# Side-chain replacements in a nanobody against an ACB domain-containing protein

Target, an ACB domain-containing protein: MSLEQRFEDAAERVKTLTKRPTDLELLELYALFKQATVGDVNTGRPGMFDLKGKAKWDMWNNKKGTSKEEAMEAYIKLVDKLLEMYKDEEEEEE

Starting nanobody, numbered sequentially along its chain: QVQLQESGGGLEQPGGSLRLSCATSGVSSNFLEIGWYRQAPGKQRELVATFIIGDIKFYADFVEGRFTISRDNAKNTVYLQMNGLRPEDTAVYYCHAELFKRKRSSSLDYWGQGTQVTVSS

Structure prediction before any mutation:
């Protein structure tokens, strides 16, 4: 599979997570996806009271300068990591 | 070809409820994000609630459990149930989608025209 195909596959596979990732993990996934599909941040930073919008924007901005190919690889690795991590946690239900 | 049309806004009393709808058309099923932003007069647009990374709900802190995002894929519609409305919730509410286009590995942003929500003081 090409890098683009592996990236698209990871974007579908991440939807199979059985537990909600932390907000930080969600923002990292979002940021890498935006860097991979758009490139460097191309919007203005949200206002001071939009804490969640700022967090999304800041995480994407932190990827500035990362190539689309590098962002795709990092996204795939993160999806694989999260799927494995949360697969192991499903046995600890209370 | 992609269209987002909001409805359900209006005038309400503090503590009241409204349900906003965002009808989608011309859309594949590959949303990176679909949800709601708002913009009050003189302020920048801010996140309210969204489905992120597929169907994971992501809320702004100011929502404080008062709003619930949901969707009906059979109707291609995303909803925002707004309860416990406050005067500071007065804003234009916008539907927003980020779509991932398969085979091109690219994403595009779409915004609706907005629906006014006014909560009397």

All structures and binding outcomes here come from computational prediction, not from measurement.

Round 1. Summed up in a word, S107V is predicted to be better. In the binder's CDR3, serine hydrogen-bonds to target T37, whereas valine packs against target F33, T37 and V38. This largely nonpolar patch probably gains more from a greasy neighbor than from a hydroxyl group. The variant becomes the incumbent, the best design so far and the basis for the next replacement.

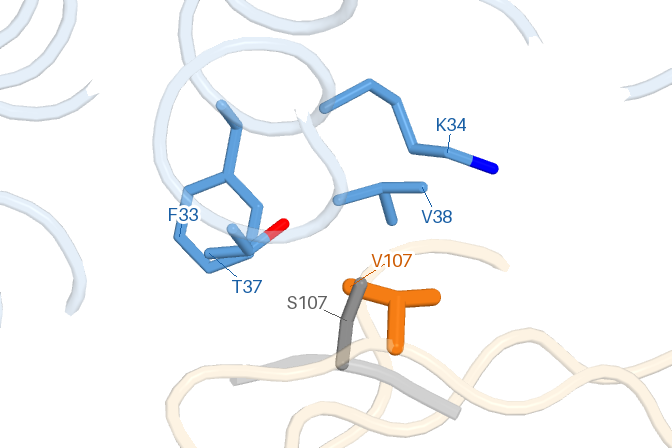
S107V near target F33, K34, T37 and V38, with the old side chain gray, the new one orange and target residues blue. These views use one predicted model apiece and draw its polar contacts as dashes; the text follows the consensus of the predictions, so the two can differ.

Round 2. The I56F variant is assessed next, and its predicted binding is stronger than the incumbent's. Isoleucine at this CDR2 position rests against target R20, P21 and L26. Phenylalanine keeps those partners and also reaches target L17, so the broader ring seems to cover this loop and the adjoining helix more fully. I56F is carried forward.

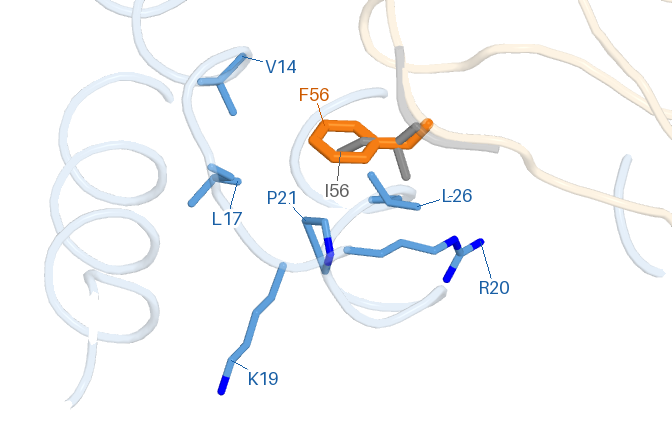
I56F with target L17, R20, P21 and L26.

Round 3. Checked in silico, F56V looks like a downgrade. Valine still touches target R20 and L26 but loses L17 and P21, and binder I52 loses contact with target K56. Being hydrophobic is apparently not enough here without reach. Phenylalanine stays.

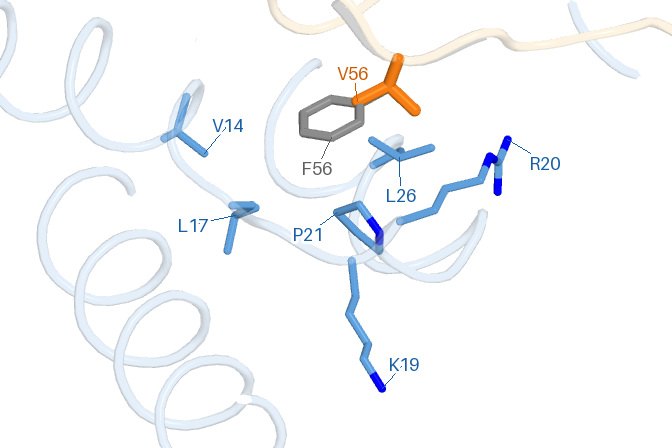
F56V with target L17, R20, P21 and L26.

Round 4. The predicted effect of R102Y on binding is neutral. Both side chains lie against target E8 from CDR3, and tyrosine adds a hydrogen bond to target E12. The new bond brings no evident gain, perhaps because water competes for it, and the incumbent keeps its arginine.

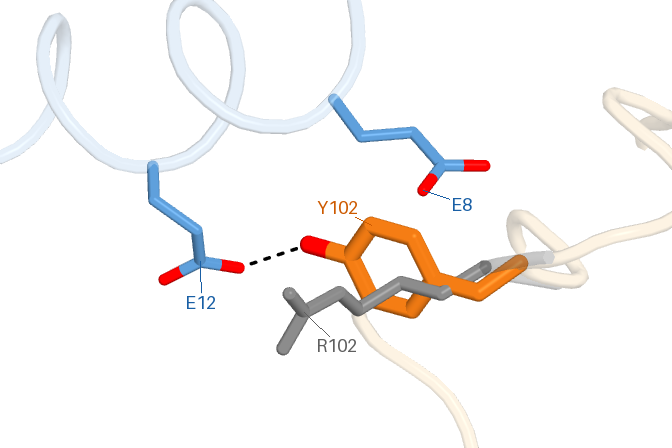
R102Y with target E8 and E12.

Round 5. As long as I52S is included, the binder is expected to underperform the incumbent. This CDR2 isoleucine packs against target L26, Y30 and K56, while serine only grazes L26. Binder F56 picks up target K19, but binder I53 loses target V14 and L26, and binder F58 loses target K56. A small polar residue probably leaves the surrounding hydrophobic cluster unsupported, and I52 is retained.

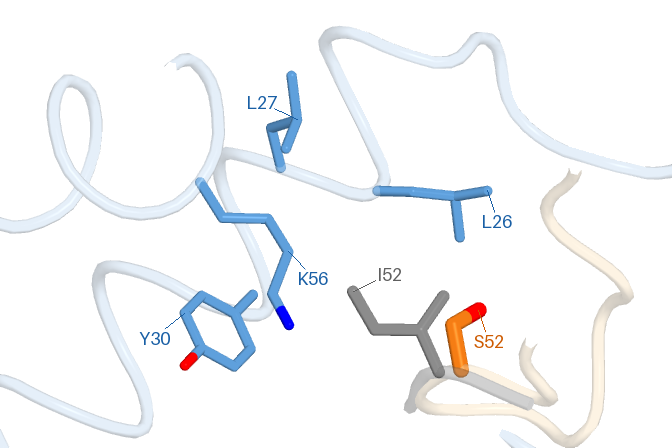
I52S with target L26, Y30 and K56.

Round 6. Against the target, the I52L variant is predicted to perform on par with the incumbent. Leucine keeps target Y30 but gives up L26 and K56, and binder V107 loses target T37. Taken with the serine result, this suggests that nonpolar bulk at position 52 matters more than the exact contacts. The incumbent is unchanged.

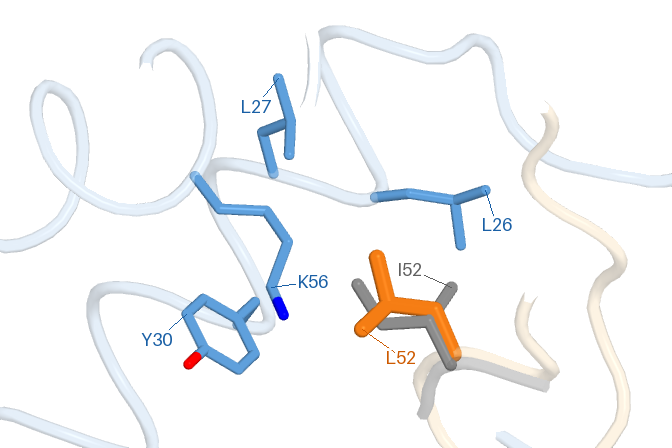
I52L with target L26, Y30 and K56.

Round 7. In short, the prediction for E98V is far worse. The CDR3 glutamate packs against target Y30, hydrogen-bonds to it and forms a salt bridge with target K34. Valine makes no lasting contact, and although binder E33 now meets target Y30, binder L32 loses both Y30 and K34. The carboxylate appears to anchor this region, and it stays.

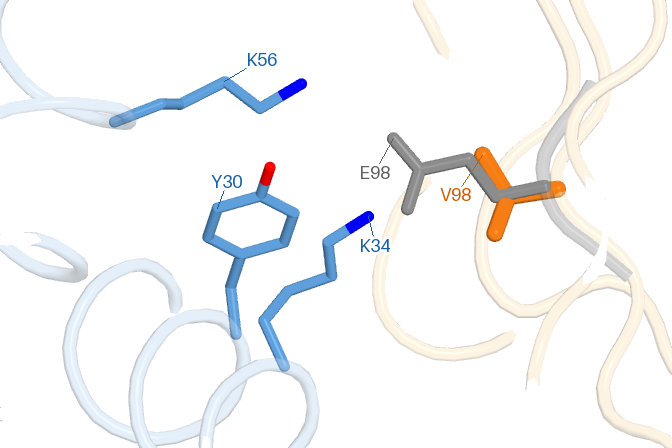
E98V with target Y30, K34 and K56.

Round 8. With E98T, modelled binding is weaker than that of the incumbent. Threonine is polar, but it too fails to hold any target contact. It is probably too short to reach target Y30, and it has no charge to pair with target K34. The replacement is dropped.

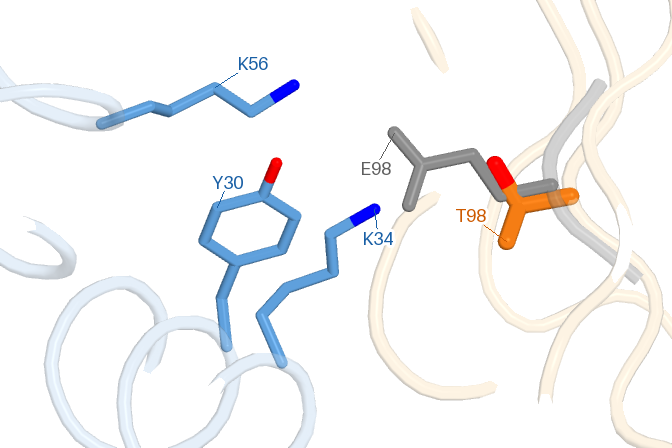
E98T with target Y30, K34 and K56.

Round 9. Checked computationally, I53Y looks like a major downgrade. The CDR2 isoleucine nestles among target V14, L26, L29 and Y30. Tyrosine packs against L29 and Y30 and hydrogen-bonds to their backbone, but loses V14 and L26, while neighboring binder I52 comes away from target L26, Y30 and K56. The ring is likely too large for this site, so isoleucine remains.

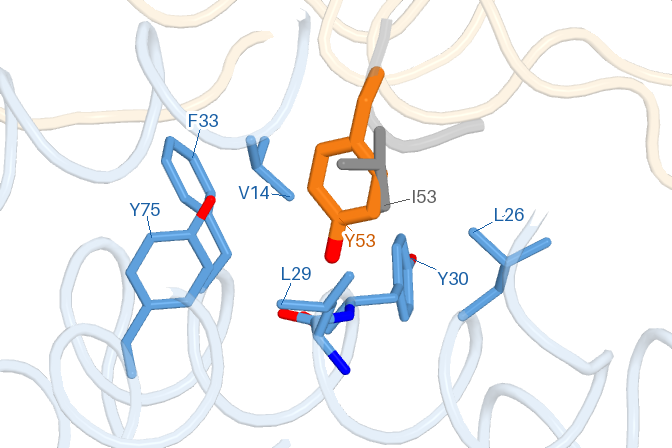
I53Y with target V14, L26, L29 and Y30.

Round 10. The computed effect of V107H on binding is detrimental. Valine sits against target F33 and T37 in the incumbent, while histidine touches F33, K34 and V38 and hydrogen-bonds to T37. Elsewhere, binder I52 loses target K56 and binder F100 loses target E8. Serine and histidine both bond to T37 and both trail valine, suggesting a preference for a compact nonpolar group. V107 is kept.

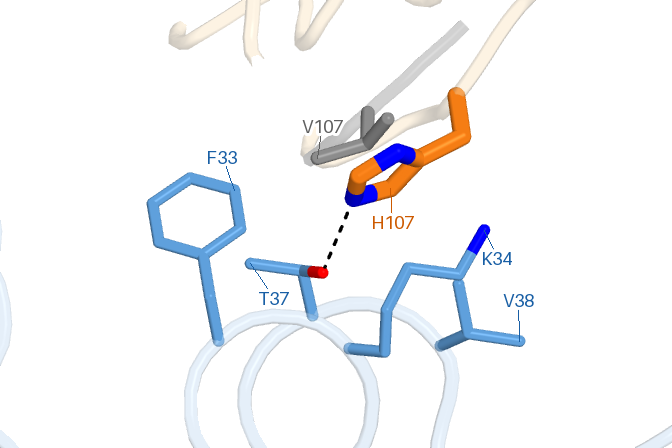
V107H with target F33, K34, T37 and V38.

Round 11. As long as it carries L32F, the binder is predicted to fall short of the incumbent. Leucine in CDR1 lies against target Y30, F33 and K34, and phenylalanine retains only Y30 and F33. Binder E98 also loses its hydrogen bond and packing with target Y30, so the ring may be crowding a useful neighbor. Leucine stays.

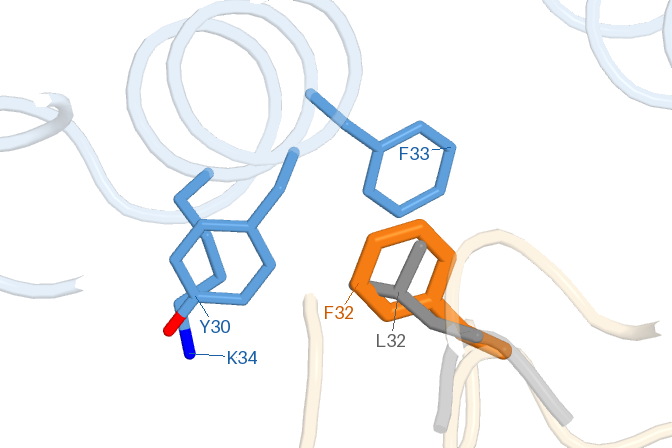
L32F with target Y30, F33 and K34.

Round 12. Against the target, the F58P variant performs far worse than the incumbent in the prediction. This CDR2 phenylalanine spans target D23, L27, K52 and K56. With proline, the binder cannot be placed reliably, so no new contacts can be described. Losing the ring and constraining the backbone could both contribute, and the replacement is discarded.

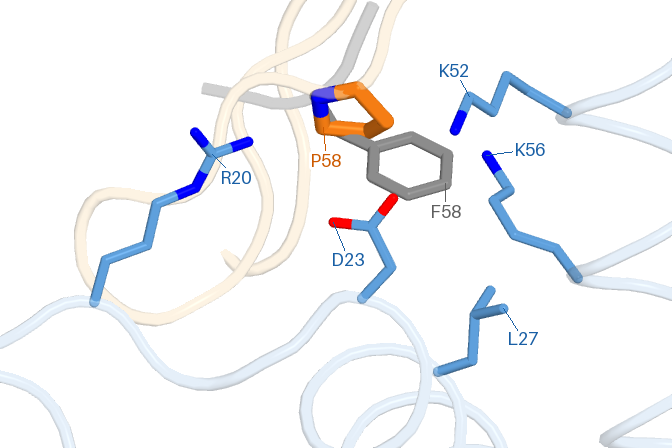
F58P with target D23, L27, K52 and K56.

Round 13. The one-word prediction for Y59Q is better. The CDR2 tyrosine makes a backbone hydrogen bond to target K52, a residue that glutamine merely brushes. Binder D61 loses its salt bridge to target K52, while binder E98 gains one to target K56. A small shift favoring E98 might be responsible, but the contacts at position 59 do not explain the gain. This variant becomes the incumbent.

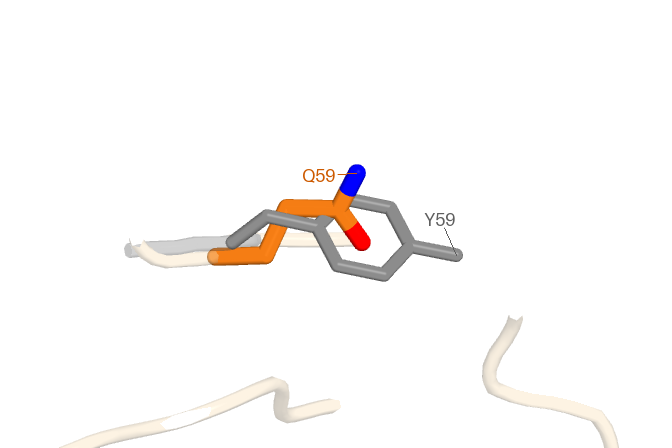
Y59Q, with no target residue close enough to be drawn.

Round 14. F56V is assessed again, now alongside Q59, and its predicted binding is much weaker than the incumbent's. Valine keeps target R20, P21 and L26 but again misses L17. Binder L47 gains contact with target K52, while binder E98 loses its salt bridge to target K56. The loss of L17 in both backgrounds supports the idea that reach matters, and F56 stays.

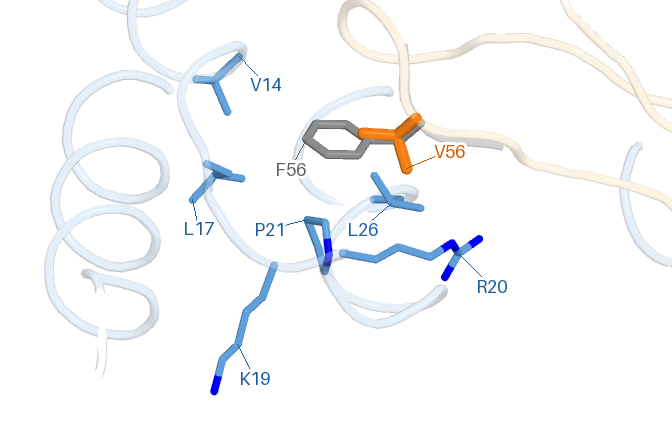
F56V in the Q59 background, with target L17, R20, P21 and L26.

Round 15. Checked in silico, K57G appears to be a step down. The CDR2 backbone hydrogen bond to target R20 survives, and binder Q59 and D61 gain a backbone hydrogen bond and a salt bridge, respectively, to target K52. These contacts do not account for the result, though glycine may make the segment too flexible. Lysine is retained.

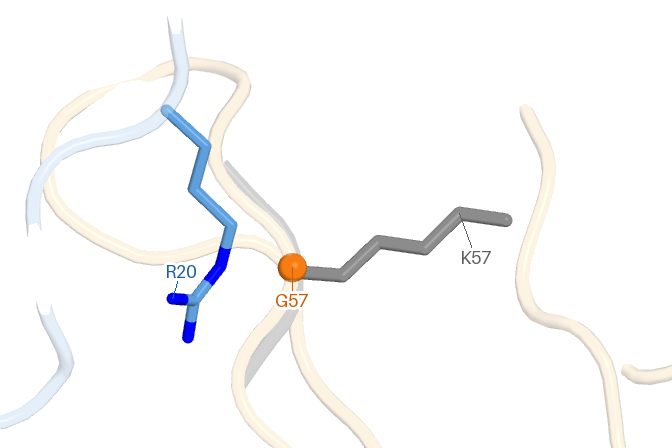
K57G with target R20.

Round 16. The predicted effect of E98L on binding is strongly detrimental. Glutamate now bonds to target Y30, K34 and K56, whereas leucine only skims Y30 and K34. Binder L32 loses target K34, and a restored salt bridge between binder D61 and target K52 does not compensate. As with valine and threonine, the missing carboxylate is the likely cause, so E98 stays.

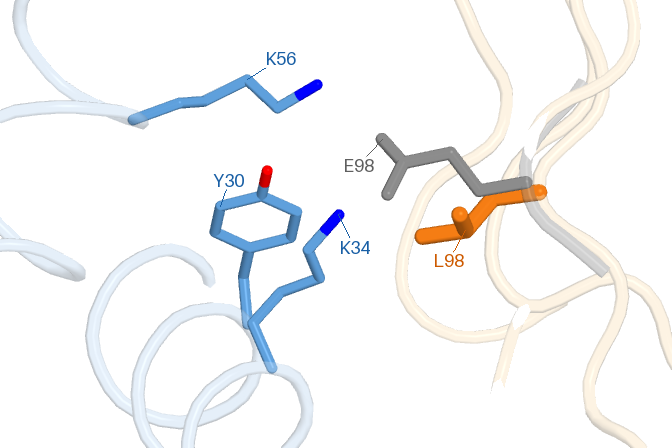
E98L with target Y30, K34 and K56.

Round 17. With F100N included, the binder is expected to track the incumbent closely. The CDR3 phenylalanine covers target F7, E8, F33 and T37, while asparagine touches only F33. The contacts do not explain why so much packing can go at so little cost. With no gain, the incumbent keeps F100.

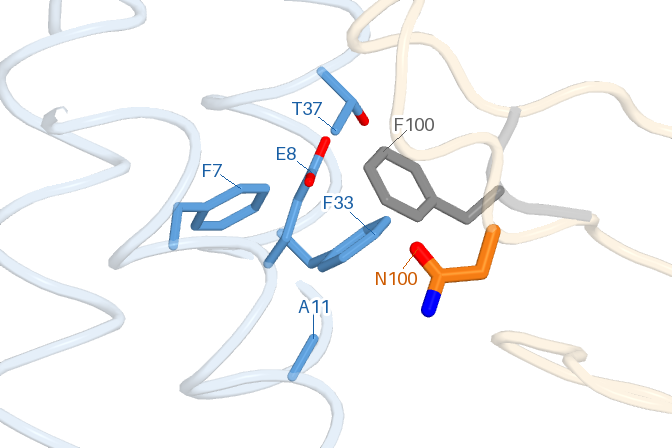
F100N with target F7, E8, F33 and T37.

Round 18. Against the target, the F58L variant is modelled as performing worse than the incumbent. Leucine preserves contact with target D23, K52 and K56 but loses L27, while binder L47 and D61 regain target K52. The flat aromatic ring probably fills the space between target L27 and the lysines more completely, and it is retained.

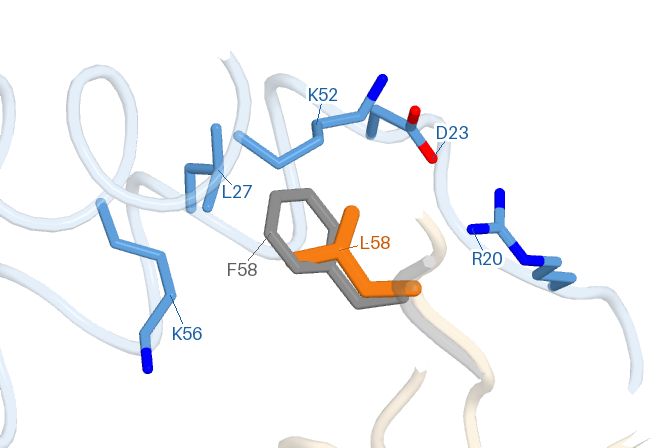
F58L with target D23, L27, K52 and K56.

Round 19. Put in a word, the prediction for F56W is neutral. Tryptophan keeps target L17, R20, P21 and L26 and extends to K19. Both aromatic residues reach L17, which isoleucine and valine miss, and further bulk seems to add little. The incumbent stands.

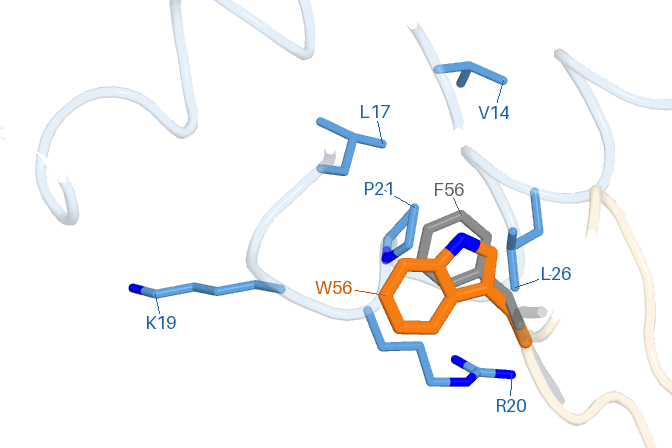
F56W with target L17, K19, R20, P21 and L26.

The best design overall is S107V/I56F/Y59Q. It is predicted to bind far better than the starting nanobody, and its interface is modelled with confidence.

Final sequence: QVQLQESGGGLEQPGGSLRLSCATSGVSSNFLEIGWYRQAPGKQRELVATFIIGDFKFQADFVEGRFTISRDNAKNTVYLQMNGLRPEDTAVYYCHAELFKRKRSSVLDYWGQGTQVTVSS

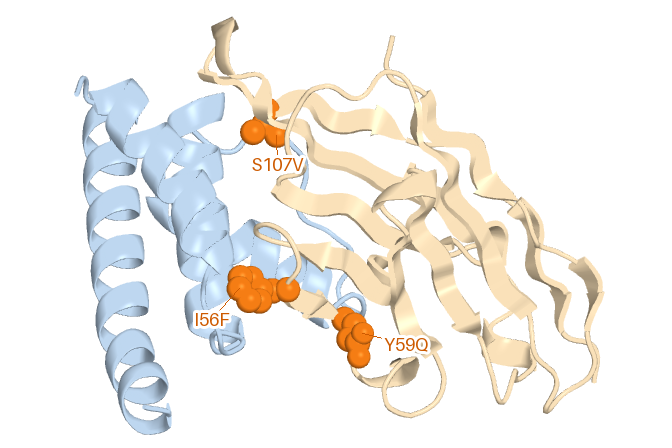
The whole final complex, with the target pale blue, the binder pale orange and side chains that differ from the start as orange spheres.

The predictions favor a binder that meets target Y30, K34 and K56 with a glutamate at position 98 and surrounds it with well-fitted hydrophobic side chains. In CDR2, they favor phenylalanine or tryptophan at 56 to reach target L17, phenylalanine at 58 against target L27, isoleucine or leucine at 52, and isoleucine at 53. Binder L32 and V107 suit the helical surface around target F33. Glutamine is preferred to tyrosine at binder position 59 for unclear reasons, while positions 100 and 102 tolerate the replacements tried.

The predictions argue against removing the charge of binder E98, shrinking positions 52, 56 or 58, placing rings at 32, 53 or 107, and introducing glycine at 57 or proline at 58. On this target, a new hydrogen bond is not by itself a sign of better predicted binding, especially when neighboring residues lose their packing.